Substitutions in a minibinder against phosphoglycerate mutase

The starting design was a 65-residue minibinder that laid four β-strands against a largely helical surface of phosphoglycerate mutase from Gammaproteobacteria. All structures and outcomes described here were computed predictions and were not verified by measurement.

Target sequence: MAEFNMPTTQVDILRHAECEGGSIFRGSTDVALSDDGWARLKRVTGALSGWDRIVTSPLTRCRSFADWLGHERDLPVTVDARFREMNFGDWEGRPIQEIWDNHFEAARAWYTDPGNHAPPNAEALTDIRARVGAAWENLVSAYTGQHVLLVCHGGVIRNLISHVLDLPLGATNRFGMPYGCRARIDVTHAPDGPSEHRMARLMGYNLDNAV

Starting binder sequence: MINVNEIPDEEIVFLLDKEGEVQAITAKQLKEIVKELGDPEKIEEFFDRYKVYYYKNGKMVRVRA

The two are predicted to dock like this:
């Protein structure tokens, strides 16, 4: 009986951890990981192995960790700007509690109905979904059969999972994404088929719960 | 600021944690959390960790136990 080869691309998707500057809206605002953030990411990834390569957001809070890990494990690191976080527009750099305290209706609208509401001058959710989805499809095509670590952001992971599951825009904020959490998506490829004949499966999210 | 016991059980409240993550729960769920904590010091720690918001009729109010 002939053995069928159905290669599986395994992707671990890791949210960066705590950053300098406290609890602010940080999309394009490019701040570094804090000491606590470094410690958390080292702890989470220290328990894991088997990656063939790293793909990262260009933002410092992701890229500096990805570069460090790539060096430590002798893994190639690829930067893809399409995995950068949502630009929060006028909310960039502002304390999250300040927005909730002083602009509550806008904050609630963004949280509960992100398809129809965005922070003023922010990136549109449809644009984020499109660029993250395209980056994802290119990643799984380029690294067929490999185990990839993708280092990125809470908003990116939410949109990536929503892309894979074909969820409406309104569902995007329904995922808990604590710092340093990990999602896992496996993609099974048809042996001889084009990319549209592949199957992506969410195997888990929020997988690293060690405090 | 209002006490959570003044809010009808079916109403929604928003919890903002120190990481900036938001979750929406019912006032009933929040009352149950407060009851389970029991100890005034633990209740105060909870509301220091979570800023709680209640919105009705165009008005936002902060919530505590």
């Amino acid at each position: 009986m002939a053995e069928f080869n159905m290669p599986t691309t395994q992707v671990d998707i890791l949210r960066h951890a705590e950053c300098e500057g406290g609890s602010i809206f940080r999309g394009s605002t490019d701040v570094a990981l804090s000491d606590d953030g470094w410690a958390r990411l080292k702890r989470v990834t220290g328990a894991l192995s088997g990656w063939d390569r790293i793909v990262t957001s260009p933002l410092t809070r992701c890229r500096s960790f990805a570069d460090w890990l790539g060096h430590e494990r002798d893994l190639p690191v690829t930067v893809d700007a399409r995995f950068r976080e949502m630009n929060f527009g006028d909310w960039e750099g502002r304390p999250i509690q300040e927005i909730w305290d002083n602009h509550f209706e806008a904050a609630r609208a963004w949280y509960t109905d992100p398809g129809n509401h965005a922070p003023p001058n922010a990136e549109a959710l449809t644009d984020i979904r499109a660029r993250v989805g395209a980056a994802w499809e290119n990643l799984v095509s380029a690294y067929t059969g490999q185990h990839v670590l993708l280092v990125c952001h809470g908003g990116v992971i939410r949109n990536l999972i929503s892309h894979v599951l074909d969820l409406p825009l309104g569902a995007t904020n329904r995922f808990g994404m604590p710092y340093g959490c990990r999602a896992r998506i496996d993609v099974t490829h048809a042996p001889d088929g084009p990319s549209e004949h592949r199957m992506a499966r969410l195997m888990g999210y929020n997988l690293d719960n060690a405090v | 600021m209002i006490n959570v016991n003044e809010i009808p059980d079916e109403e929604i409240v928003f919890l903002l944690d120190k990481e900036g993550e938001v979750q929406a729960i019912t006032a009933k769920q929040l009352k149950e959390i407060v009851k389970e904590l029991g100890d005034p010091e633990k209740i105060e720690e909870f509301f220091d960790r979570y800023k709680v918001y209640y919105y009705k009729n165009g008005k936002m109010v902060r919530v505590r136990a």

At the center of the interface, binder residues F14, V22 and Y53 covered an aromatic patch formed by target W100, F104 and Y111, with binder L16, Y55 and M60 packed around them. Salt bridges linked binder E21 to target R15 and R158, and binder R62 to target D101. Each design was made from the best one so far, called the template, and compared with it.

M60R, in the binder's fourth strand, seemed to diminish predicted affinity. The methionine had rested against target F104, and the arginine variant could not be placed reliably on the target. A charged group may have been a poorer partner for that ring in this setting.

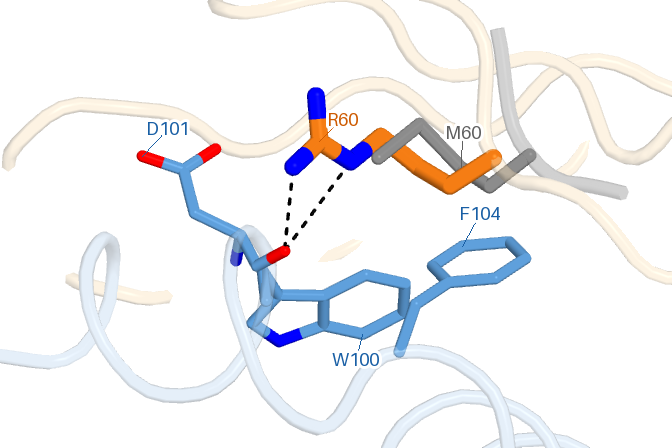
M60R beside target W100, D101 and F104, with the old side chain in gray, the new one in orange and target residues in blue. Throughout, dashed lines are the polar contacts of just the one model drawn; the description keeps to bonds found in a majority of the models.

After Y53Q, in the third strand, the binder was predicted to hold the target more loosely than the template did. The tyrosine had lain against target W100, D101 and F104 and formed a hydrogen bond to D101. No dependable binding mode emerged with glutamine, which can form hydrogen bonds but presumably could not replace the ring's packing.

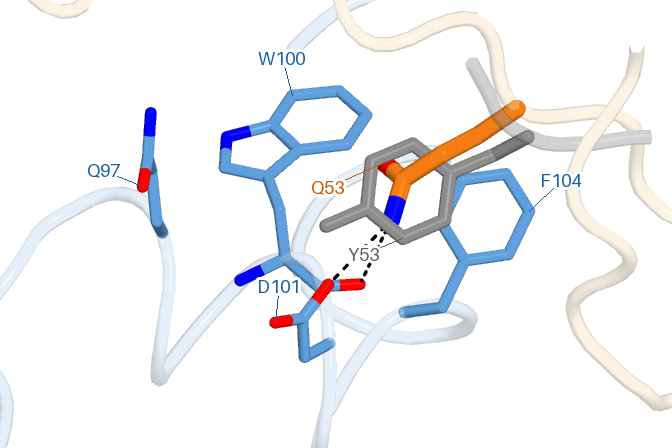
Y53Q with target Q97, W100, D101 and F104.

Carrying Y53V, the binder was expected to bind far worse than the template. Its position on the target was also uncertain. Valine lacks the reach, ring and hydroxyl of tyrosine, so hydrophobic character alone appeared insufficient here.

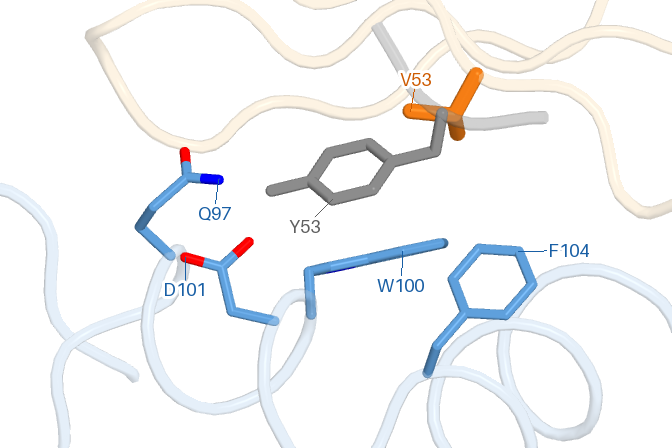
Y53V with target Q97, W100, D101 and F104.

The modelled interface with E19R, in the loop between the first two strands, was likely about as good as the template's. The glutamate had touched target Y179 while sitting near the like charge of target E18. Arginine formed a salt bridge with E18 and a backbone hydrogen bond to target S23, but approached the positive target R40. The Y179 contact disappeared, as did that of binder L16 with target I96. These changes may have cancelled out, and E19R was not kept.

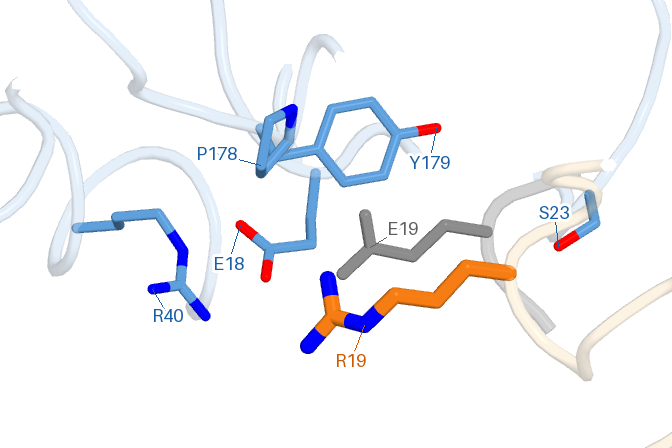
E19R among target E18, S23, R40 and Y179.

V22T, in the second strand, appeared to reduce predicted affinity sharply. The valine had nestled against target W100 and Y111, with a backbone hydrogen bond to Y111. Threonine has nearly the same shape but trades a methyl for a hydroxyl. The variant gave no trustworthy complex, plausibly because a polar group is costly to bury between these rings.

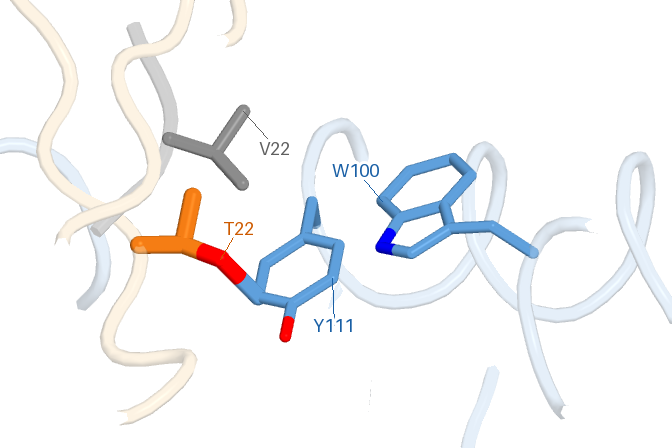
V22T beside target W100 and Y111.

After L16A, in the first strand, the binder's computed grip was much looser than the template's. Leucine had spanned target I96, Q97 and W100. Alanine was probably too short to fill that space, although no reliable arrangement was obtained to show it.

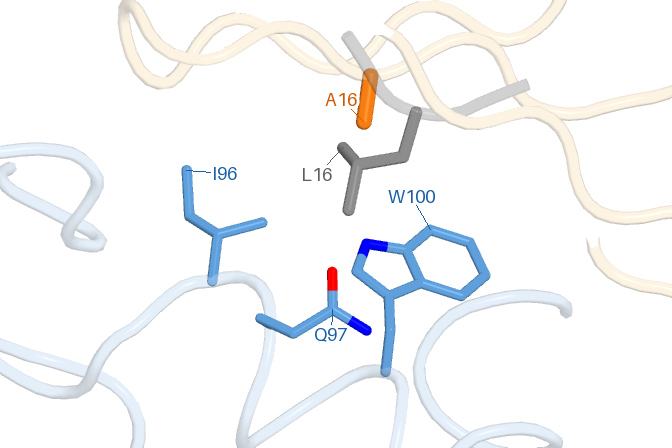
L16A with target I96, Q97 and W100.

With Y53R, the binder was predicted to bind worse than the template. Arginine could in principle pair with target D101, but the variant found no well-defined position. All three replacements suggested a need for the tyrosine ring against target W100 and F104, with long polar side chains compensating better than valine.

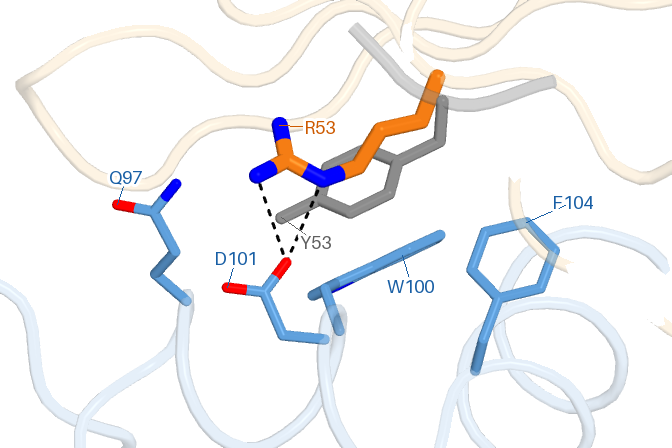
Y53R with target Q97, W100, D101 and F104.

The computed interface for M60A was likely far worse than the template's. Alanine removed most of the side chain that had met target F104, and the binder's placement became uncertain. The loss exceeded that with arginine, suggesting that length mattered here.

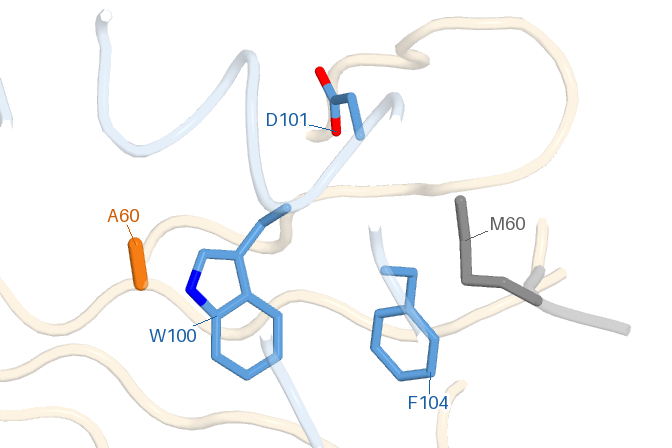
M60A laid onto the template's pose, with target W100, D101 and F104.

Together, F14D in the first strand and K51E in the third seemed to weaken predicted affinity greatly. Binder F14 had contacted target W100, F104, R108, Y111 and T112, while binder K51 had leaned on target Q97. No convincing complex formed in the model. Replacing a central ring with a charge was a plausible cause, but neither substitution was tested alone.

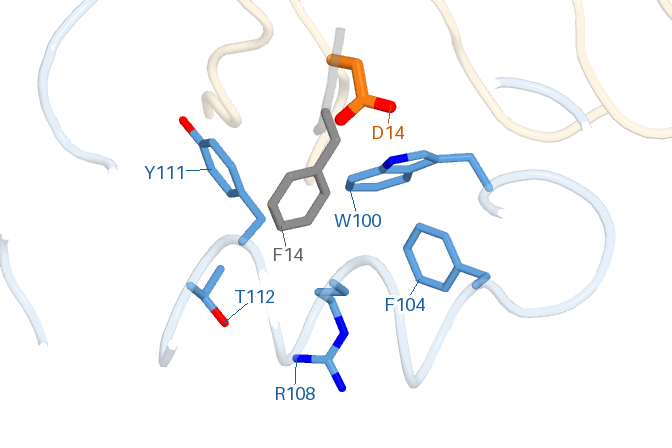
F14D laid onto the template's pose, with target W100, F104, R108, Y111 and T112.

After R62Y, in the fourth strand, the binder was predicted to hold on more tightly than the template, which was still the starting design. The salt bridge to target D101 became a hydrogen bond from the tyrosine, and binder K51 took over as the charged partner of D101. Binder E19 also gained a backbone hydrogen bond to target S23. The benefit may have come from this rearranged network, and the design became the template.

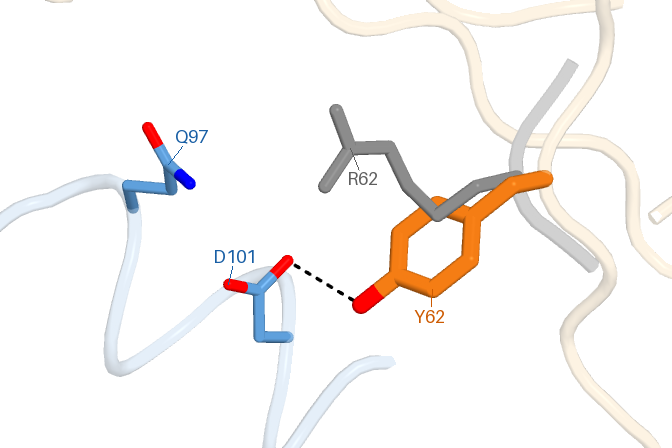
R62Y beside target Q97 and D101.

Carrying Y55S, in the third strand, the binder was expected to bind better than the new template. Tyrosine had lain along target F104, E105 and R108 and donated a hydrogen bond to E105. Serine retained that bond and the F104 contact, suggesting that a small hydroxyl side chain sufficed, though the contacts did not explain the gain. Y55S was carried forward with R62Y.

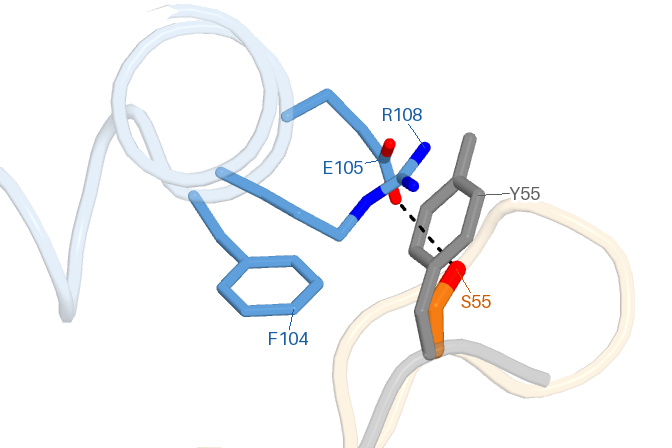
Y55S with target F104, E105 and R108.

With Q23Y and A24V, both in the second strand, the modelled interface was likely much poorer than the template's. Both original residues had only grazed target Y111. The new valine packed against it, while the tyrosine made no lasting target contact. Binder E19 gained a salt bridge to target R15, but binder F14 lost target Y111 and T112, and binder L16 lost target Q97. The pair may have shifted the sheet away from its central contacts, although their separate roles were unknown.

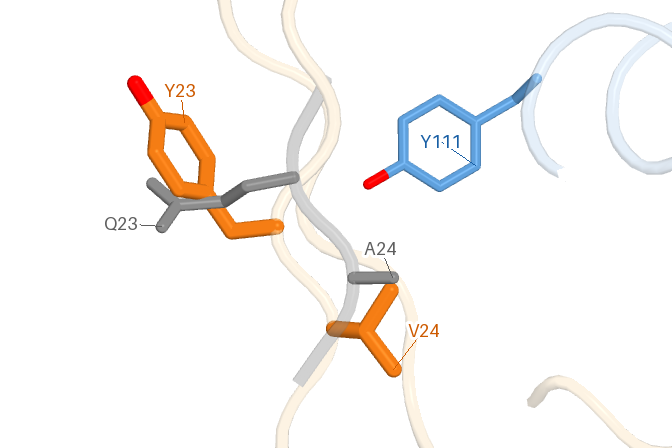
Q23Y and A24V beside target Y111.

G20M, in the second strand, seemed to leave predicted affinity intact. Glycine had just brushed target S23 and I96, whereas methionine packed against both and against target Q97. Binder K18 and E19 lost their backbone hydrogen bonds to S23, perhaps offsetting the added packing. The template kept its glycine.

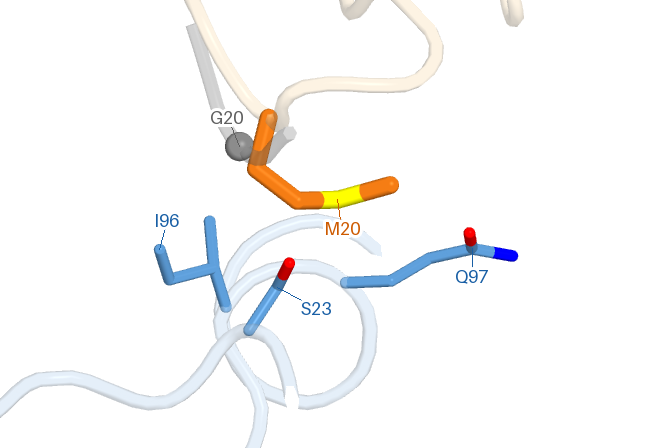
G20M with target S23, I96 and Q97.

After G20N, the modelled binder held the target far more loosely than the template did. Asparagine contacted target S23 and I96 and formed a hydrogen bond to S23. Binder E21 gained contact with target M177, while binder E19 lost its backbone bond to S23. Since methionine had tolerated that loss, the contacts did not account for so large a decline.

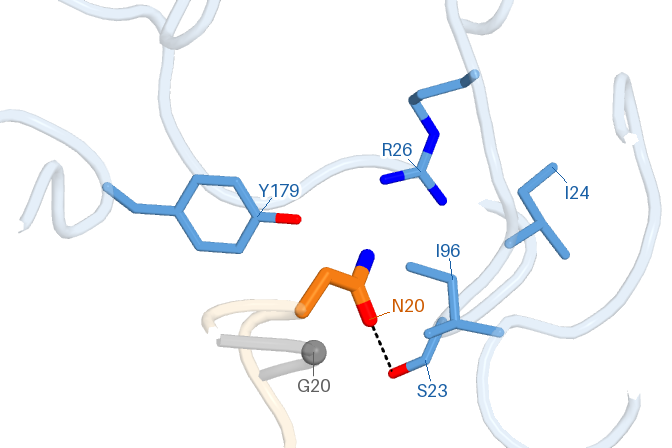
G20N among target S23, I24, R26, I96 and Y179.

Bearing G20W, the binder was predicted to bind much worse than the template. It could not be positioned with confidence. The rigid indole may not have fitted near target S23 and I96, where flexible methionine had been accommodated.

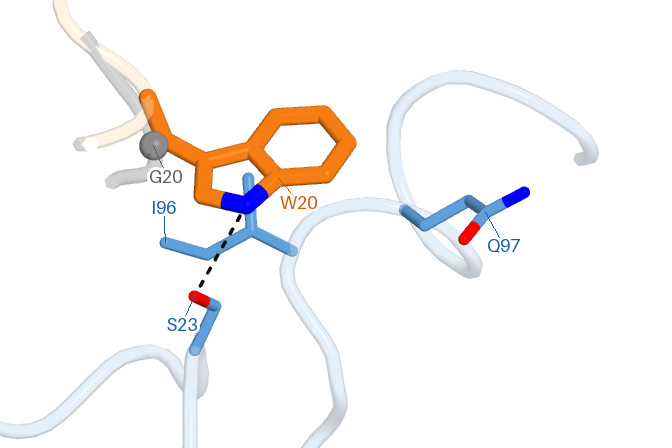
G20W with target S23, I96 and Q97.

The computed interface for V13L, in the first strand, combined with M60R was likely better than the template's. Binder position 13 made no persistent target contact with either side chain. Binder R60 preserved the packing on target D101 and F104 that methionine had in this template and added a hydrogen bond to the D101 backbone. Binder A24 also gained a backbone hydrogen bond to target Y111. M60R alone had been unfavorable in the starting design, so the difference could have reflected V13L, the earlier R62Y and Y55S, or their combination. Both substitutions were kept.

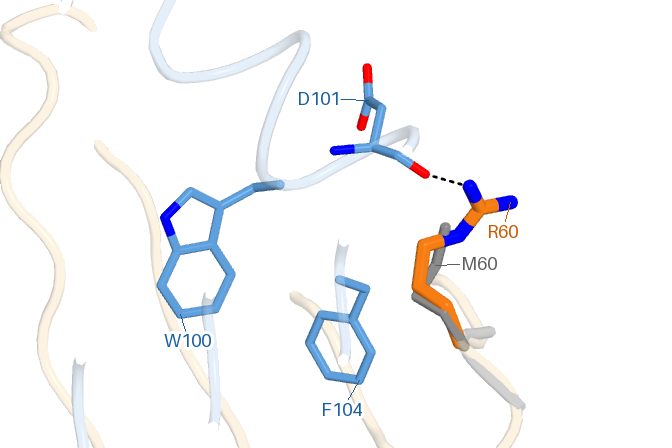
M60R with target W100, D101 and F104.

This design, carrying V13L, Y55S, M60R and R62Y, was the best overall. It was predicted to bind far better than the starting design, and its interface was modelled with confidence.

Final binder sequence: MINVNEIPDEEILFLLDKEGEVQAITAKQLKEIVKELGDPEKIEEFFDRYKVYYSKNGKRVYVRA

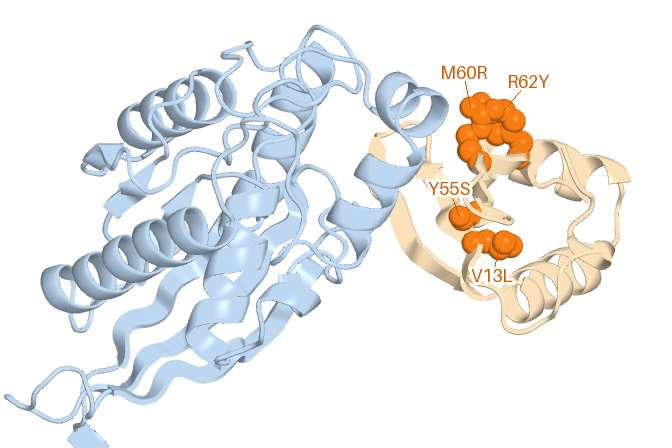
The final complex, with the target in pale blue, the binder in pale orange and the side chains changed by V13L, Y55S, M60R and R62Y as orange spheres.

The predictions favored a binder that covered target W100, F104 and Y111 with aromatic side chains at positions 14 and 53 and a nonpolar valine at 22, with leucine at 16 alongside. Around this core, they favored surrounding target D101 with a positive charge at binder 51 and hydrogen-bond donors at 53, 60 and 62. Position 60 appeared to need a long side chain reaching target F104, with arginine favored only in the company of the other substitutions. A small hydroxyl side chain at binder 55 suited target E105. Binder E21 still paired with target R15 and R158 in the final design, although it was never varied. The predictions argued against shortening binder 16 or 60 to alanine, replacing Y53, adding polarity at 22, and placing asparagine or tryptophan at 20, where glycine sufficed. They also disfavored acidic residues at 14 and 51 together, and added bulk at 23 and 24 together.